The target is a DUF427 domain-containing protein from Actinomycetota.

Target sequence: MTKAVFDGVVLAESDDVKVVEGMTYFPLESLTEGVLLDSPTTSRCVWKGKARYWHVQGKSEIATDAAFAYEKPWPLARRLVSDRVAFWQGVEVVED

Starting nanobody, numbered sequentially along its chain: QVQLQESGGGLVQPGGSLRLSCAASGFPFSDYAVSWVRQAPGEGREWVSSINSSGSRTYYADSVKGRFTIARDNVKNTLYLLMDSLKSDDTAVYYCARNDVDDRERSWGQGTQVTVSS

Here is the predicted structure of the unmutated complex.
Amino acid sequence: MTKAVFDGVVLAESDDVKVVEGMTYFPLESLTEGVLLDSPTTSRCVWKGKARYWHVQGKSEIATDAAFAYEKPWPLARRLVSDRVAFWQGVEVVED
Amino acid sequence: QVQLQESGGGLVQPGGSLRLSCAASGFPFSDYAVSWVRQAPGEGREWVSSINSSGSRTYYADSVKGRFTIARDNVKNTLYLLMDSLKSDDTAVYYCARNDVDDRERSWGQGTQVTVSS
């Protein structure tokens, strides 16, 4: 069981994760409700496509742009990152 | 018992201003990040703004950035939303929410209605 945790909040928990370039991607359906806040931030990866970002809500703090997803990934990435979200910037990924 | 009580809504003309308040009780308010969310008729809840526990960091949805200001008073256990340059799209019931992701403990107040007449 893999979890993403930030500031005392379990953001996602799943046995169905994928690791791509050192980032752990969780199924969208495994997200805890209310943890992602809209952000206008985007970025582009040369082979995965365009990433969308969210701020991440912790108990006392908020992590700026700490979650991202490739909503329309390019062909080579589709089976790896489609319908998944990854976390970074202070989010801890732990395994039991 | 955790309680969040919203107030300060009303009917305003476009371009008008309102200040919403959220009185918190039954929990250590200063330990929590808190948010404003809103819901227009027939739509889902939309995040508006958030503030961390100390009040040092604030975040806004693009639709309200530059027009709304979130603030908190940790002595009075009160969250505020100062709304300027109101538009018809801002018409909604506004709720405050503690950053609590346990669905069993999630508590929405009754909200406060903001109506911007066209």

All structures and binding outcomes here are computed, and none is measured.

Q: In the binder's CDR1, Ala33 makes a backbone-to-backbone hydrogen bond with target Lys59 and rests against target Ser60 and Ile62. What does Ala33Tyr do?

A: Computed binding drops sharply, so the starting design remains the template, the best design so far on which each trial builds. The variant has no reliable placement on the target. A likely reason is that the closely paired backbones leave no room for a ring.

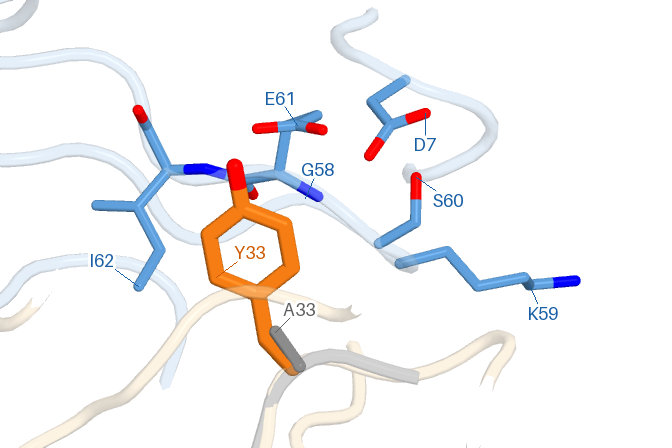
Ala33Tyr is laid onto the template's pose near target Lys59, Ser60 and Ile62, with the old side chain gray, the new one orange and target residues blue. These views use one predicted model apiece and draw its polar contacts as dashes; the text follows the consensus of the predictions, so the two can differ.

Q: Asn52, in the binder's CDR2, lies against target Glu61 and hydrogen-bonds to it. How does Asn52Tyr fare?

A: It is predicted to bind far more weakly, and its position on the target is uncertain. The much larger tyrosine probably cannot reproduce the short amide's hydrogen bond.

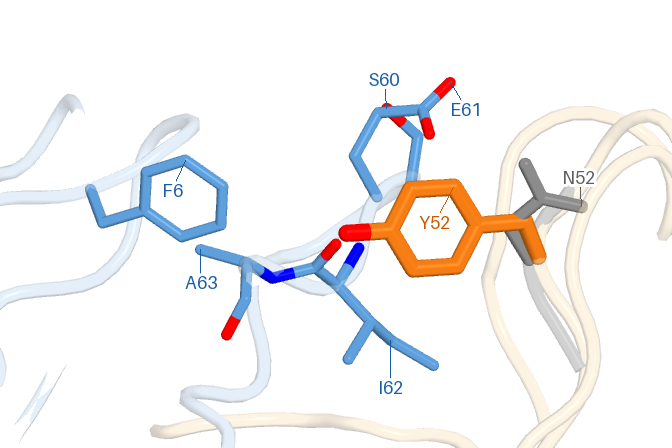
Asn52Tyr is overlaid on the template's pose beside target Ser60, Glu61 and Ile62.

Q: The binder's CDR2 residue Tyr59 packs against target His55 and Ile62 and hydrogen-bonds to the latter's backbone. What follows from Tyr59Ser?

A: The predicted effect is strongly negative, and no dependable bound structure emerges. Serine keeps a hydroxyl, but presumably lacks both the reach and the packing surface that the ring supplies.

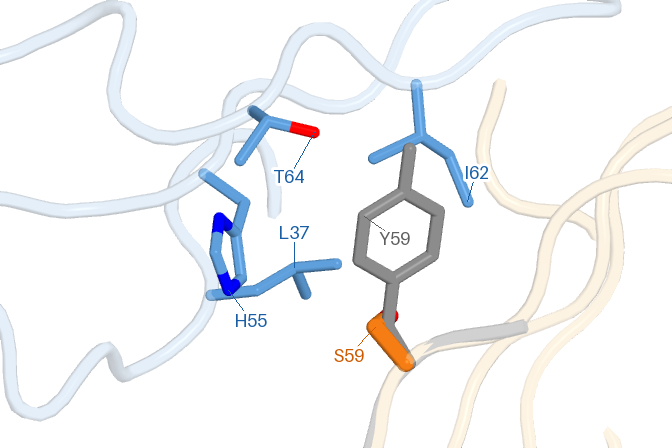
Tyr59Ser appears in the template's pose with target His55, Ile62 and Thr64.

Q: Binder Ser53, in CDR2, sits against target Ser60 and hydrogen-bonds to its backbone through both its own backbone and its side chain. What happens with Ser53Leu?

A: The swap is predicted to destabilize the complex greatly, leaving the new contacts unclear. Leucine has no hydroxyl for the side-chain bond, and its bulk may push the backbones apart.

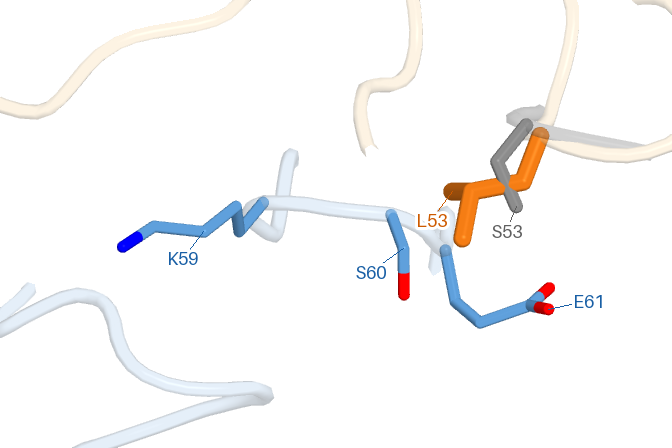
Ser53Leu is superimposed on the template's pose near target Lys59, Ser60 and Glu61.

Q: Asn52Asp replaces the binder amide that bonds to target Glu61 with a carboxylate of similar size. How does computed binding respond?

A: It falls steeply, and the variant cannot be placed with confidence. Aspartate cannot donate the hydrogen bond, and its negative charge probably repels the glutamate.

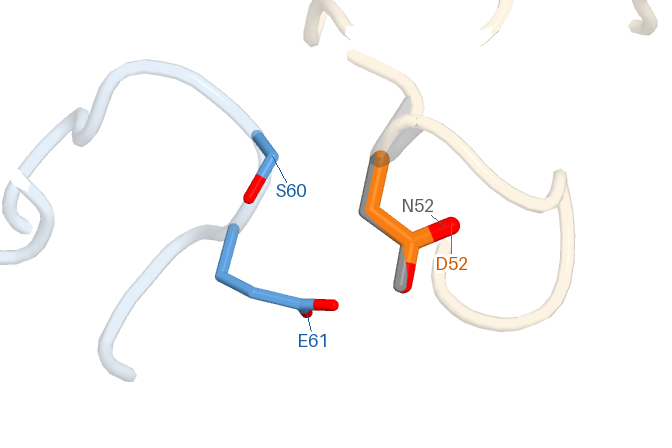
Asn52Asp is set in the template's pose beside target Ser60 and Glu61.

Q: Ala33Met puts a flexible side chain where the binder's methyl group meets target Ser60 and Ile62. What is the predicted effect?

A: It is heavily negative, with no trustworthy arrangement of the two proteins. Methionine can bend in ways that tyrosine cannot, yet it apparently still needs too much space.

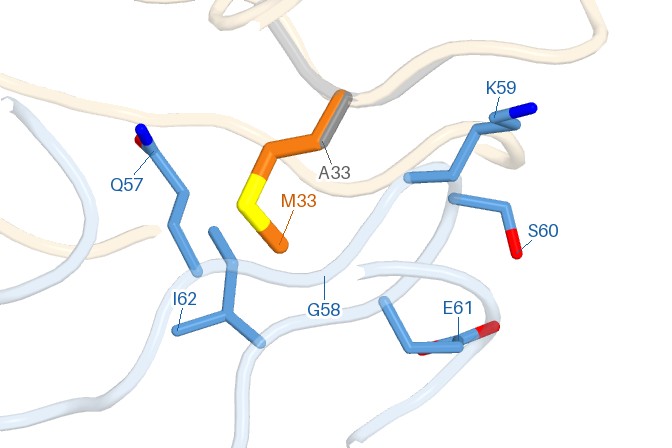
Ala33Met is laid over the template's pose among target Gln57, Lys59, Ser60 and Ile62.

Q: At the same binder alanine, whose backbone pairs with target Lys59, what comes of Ala33Trp?

A: Computed binding goes far down, and the bound position is again unresolved. Three larger residues share this outcome, which suggests a tight limit on size.

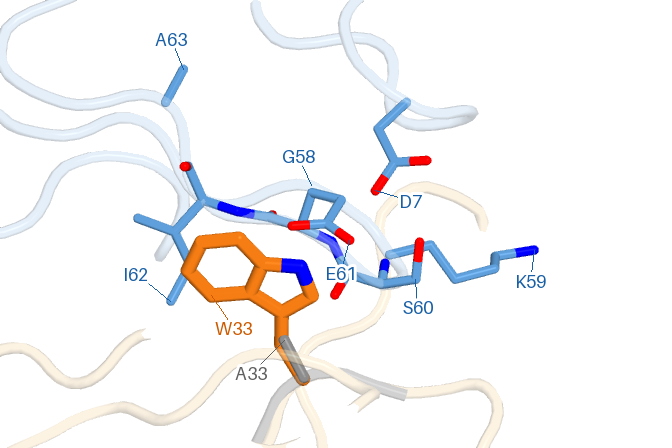
Ala33Trp is shown in the template's pose with target Gly58, Lys59, Ser60 and Ile62.

Q: Asn52Lys places a positive charge where the binder's asparagine bonds to the negatively charged target Glu61. How does this trial turn out?

A: The variant is predicted to bind much more weakly and has no settled placement. Lysine may be too long to exploit the opposite charge. Together with tyrosine and aspartate, it points to a need for a compact, neutral hydrogen-bond donor.

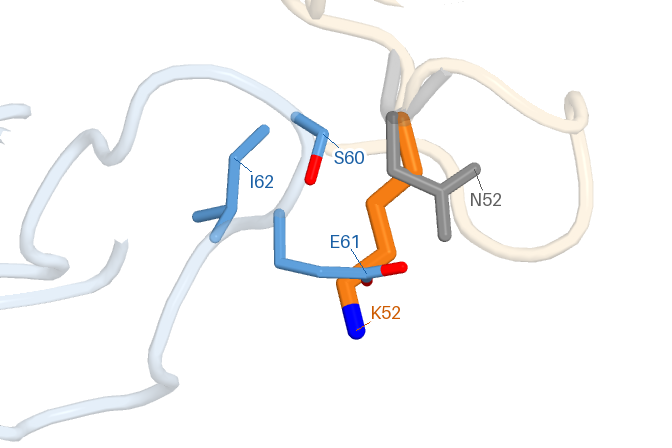
Asn52Lys is overlaid on the template's pose next to target Ser60, Glu61 and Ile62.

Q: Arg57, in the binder's CDR2, only grazes target Thr64. What does Arg57Ile change?

A: Computed binding suffers a large loss, and no reliable complex is found. So faint a contact does not explain the result, although a β-branched, uncharged residue might alter the loop's shape or electrostatics.

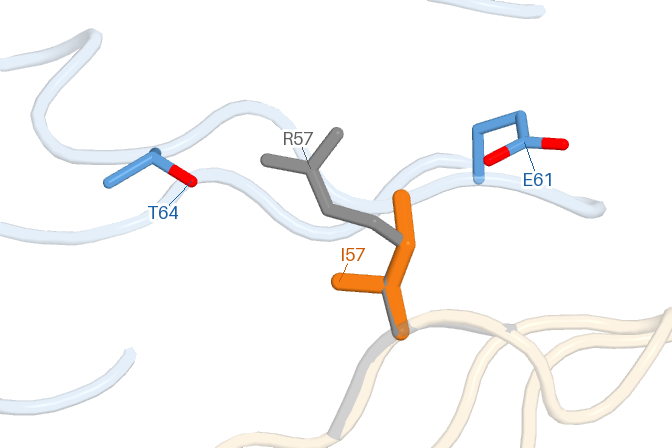
Arg57Ile is placed in the template's pose near target Glu61 and Thr64.

Q: Binder Ile51, also in CDR2, makes marginal contact with target Ile62. How does Ile51Trp compare with the template?

A: It is predicted to destabilize the complex severely, and its contacts cannot be assigned. This position usually faces into a nanobody's core, so the large ring may distort CDR2 from within.

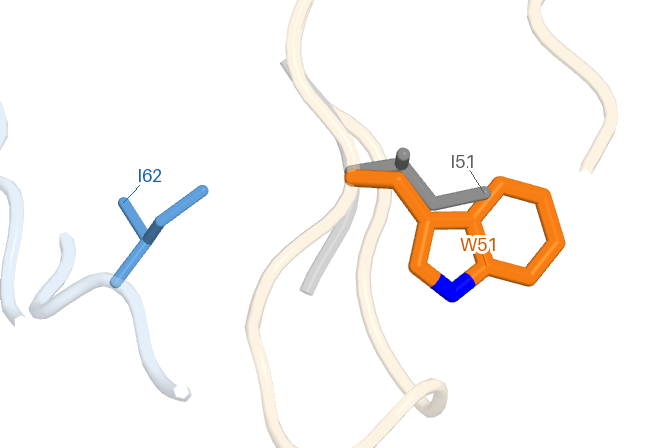
Ile51Trp is superimposed on the template's pose beside target Ile62.

Q: Ile51Leu keeps the size of the binder residue brushing target Ile62 but moves its branch point. What is the outcome?

A: Far weaker binding is predicted, without a clear bound position. The contacts offer no explanation, and bulk alone cannot cover both swaps here. Isoleucine's particular shape may support the loop.

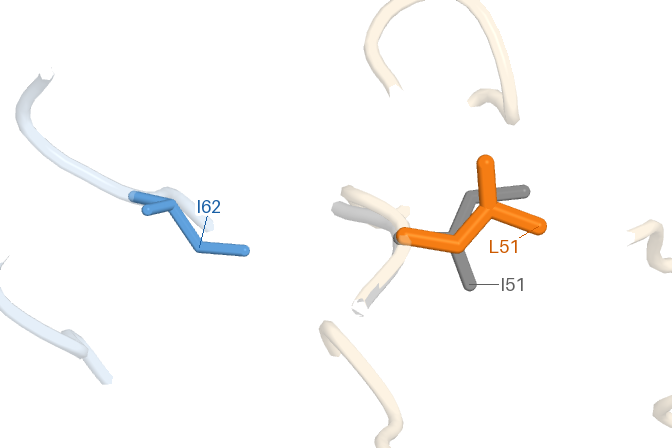
Ile51Leu is shown with target Ile62.

Q: In CDR1, binder Tyr32 leans on target Lys59. What results from Tyr32Leu?

A: Computed binding goes up, and this variant becomes the template. Leucine still packs against target Lys59. An aliphatic side chain may fit the lysine's hydrocarbon stem better, though the unchanged contact does not itself explain the gain.

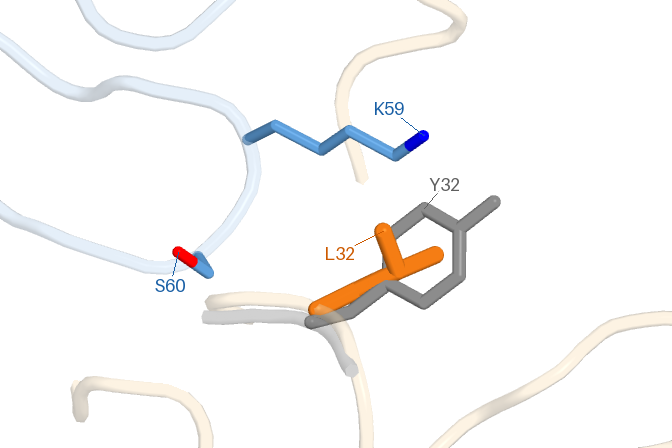
Tyr32Leu appears beside target Lys59 and Ser60.

Q: Binder Ser53 hydrogen-bonds to the backbone of target Ser60. What does Ser53Tyr, which carries its hydroxyl on a ring, do to the new template?

A: The predicted effect is very negative, so serine stays. The variant's placement is unreliable. As with leucine, a large side chain probably disrupts the close approach, and this hydroxyl likely sits too far out to substitute.

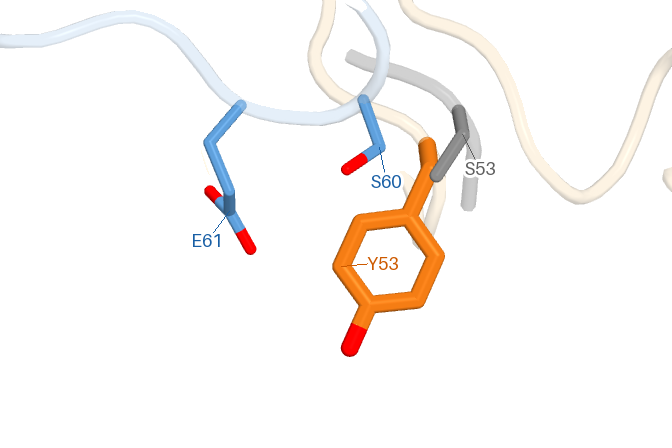
Ser53Tyr is drawn with target Ser60 and Glu61.

Q: In the current template, the binder's CDR3 residue Asn99 lightly touches target Glu33, Gly34, Val35 and Gln57. How does Asn99Phe fare?

A: It is predicted to bind far more tightly and is carried forward with Tyr32Leu. The ring packs against target Val9, Thr32, Val35 and Gln57, probably filling a partly hydrophobic patch that asparagine leaves open. The gain comes despite the loss of the side-chain hydrogen bond from binder Ser53 to the backbone of target Ser60.

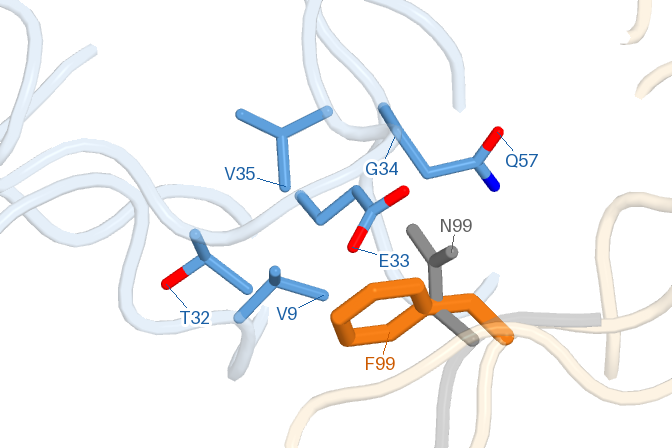
Asn99Phe is shown among target Val9, Thr32, Val35 and Gln57.

Q: Binder Arg104, in CDR3, rests on target Val10, forms a salt bridge with target Glu13 and lies near the like charge of target Lys3. What happens with Arg104Asn?

A: The swap is predicted to stabilize the complex, and it joins the template. Asparagine keeps the packing against target Val10 and hydrogen-bonds to that residue's backbone and to target Thr32. Binder Ser53 also regains its lost bond. These bonds, with relief from charge repulsion, plausibly outweigh the missing salt bridge.

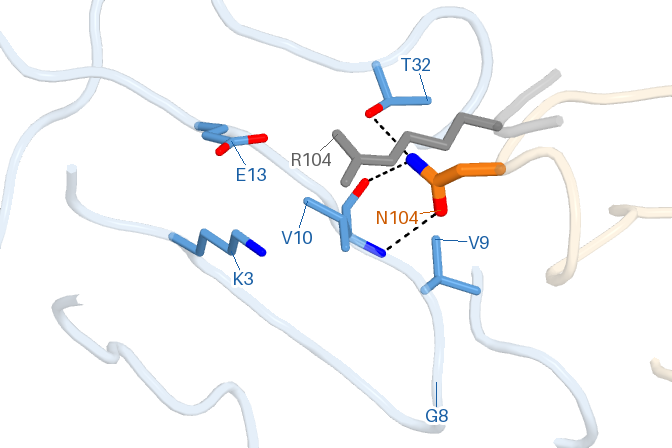
Arg104Asn is drawn with target Lys3, Val10, Glu13 and Thr32.

Q: Binder Phe99 now contacts target Val9, Thr32, Val35 and Gln57. What does Phe99Leu, another hydrophobic choice, do?

A: Computed binding falls a long way, and the template keeps phenylalanine. Of those partners, leucine retains only Val9. Elsewhere, binder Arg57 gains a hydrogen bond to target Thr64 and binder Asn104 packs against target Thr32, without making up the loss. The patch seems to need the ring's breadth as well as its hydrophobicity.

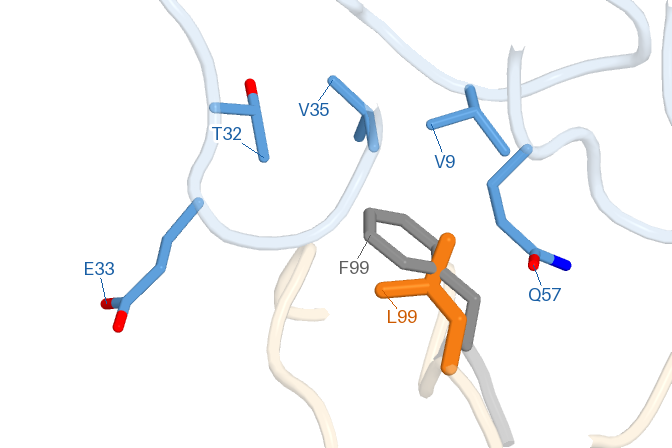
Phe99Leu appears with target Val9, Thr32, Val35 and Gln57.

The best design overall combines Tyr32Leu, Asn99Phe and Arg104Asn. It is predicted to bind far more tightly than the starting nanobody, and its interface is modelled with confidence.

Final sequence: QVQLQESGGGLVQPGGSLRLSCAASGFPFSDLAVSWVRQAPGEGREWVSSINSSGSRTYYADSVKGRFTIARDNVKNTLYLLMDSLKSDDTAVYYCARFDVDDNERSWGQGTQVTVSS

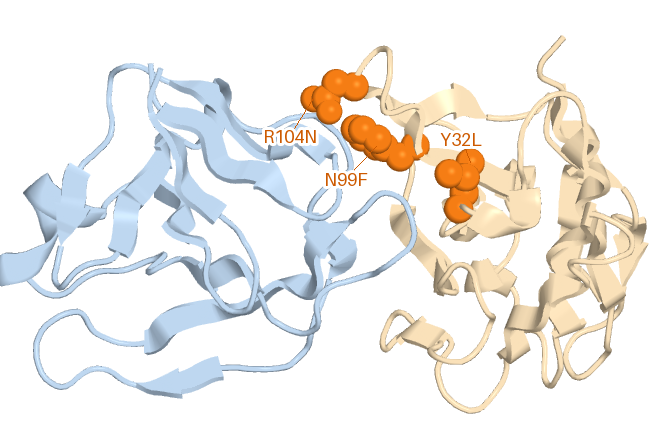
The whole final complex shows the target in pale blue and the binder in pale orange, with side chains that differ from the start as orange spheres.

Against this target, the predictions favor a close fit along the loop from target Lys59 to Ile62. On the binder, that means a tiny Ala33, a compact neutral donor at Asn52, a small hydroxyl at Ser53, and Tyr59 for both packing and hydrogen bonding. Leucine is preferred over tyrosine at binder position 32. In CDR3, they favor a broad aromatic ring at position 99, facing target Val9 and Val35, and a short neutral amide at 104 that can bond to target Val10 and Thr32. Binder framework residues Trp47 and Asp62 also touch the target, but no trial tests them.

The predictions argue against added bulk at binder positions 33, 52 and 53, either charge at 52, and loss of the ring at 59 or 99. They also favor leaving binder Ile51 and Arg57 alone, since every swap tried there sharply lowers computed binding despite their slight contact with the target.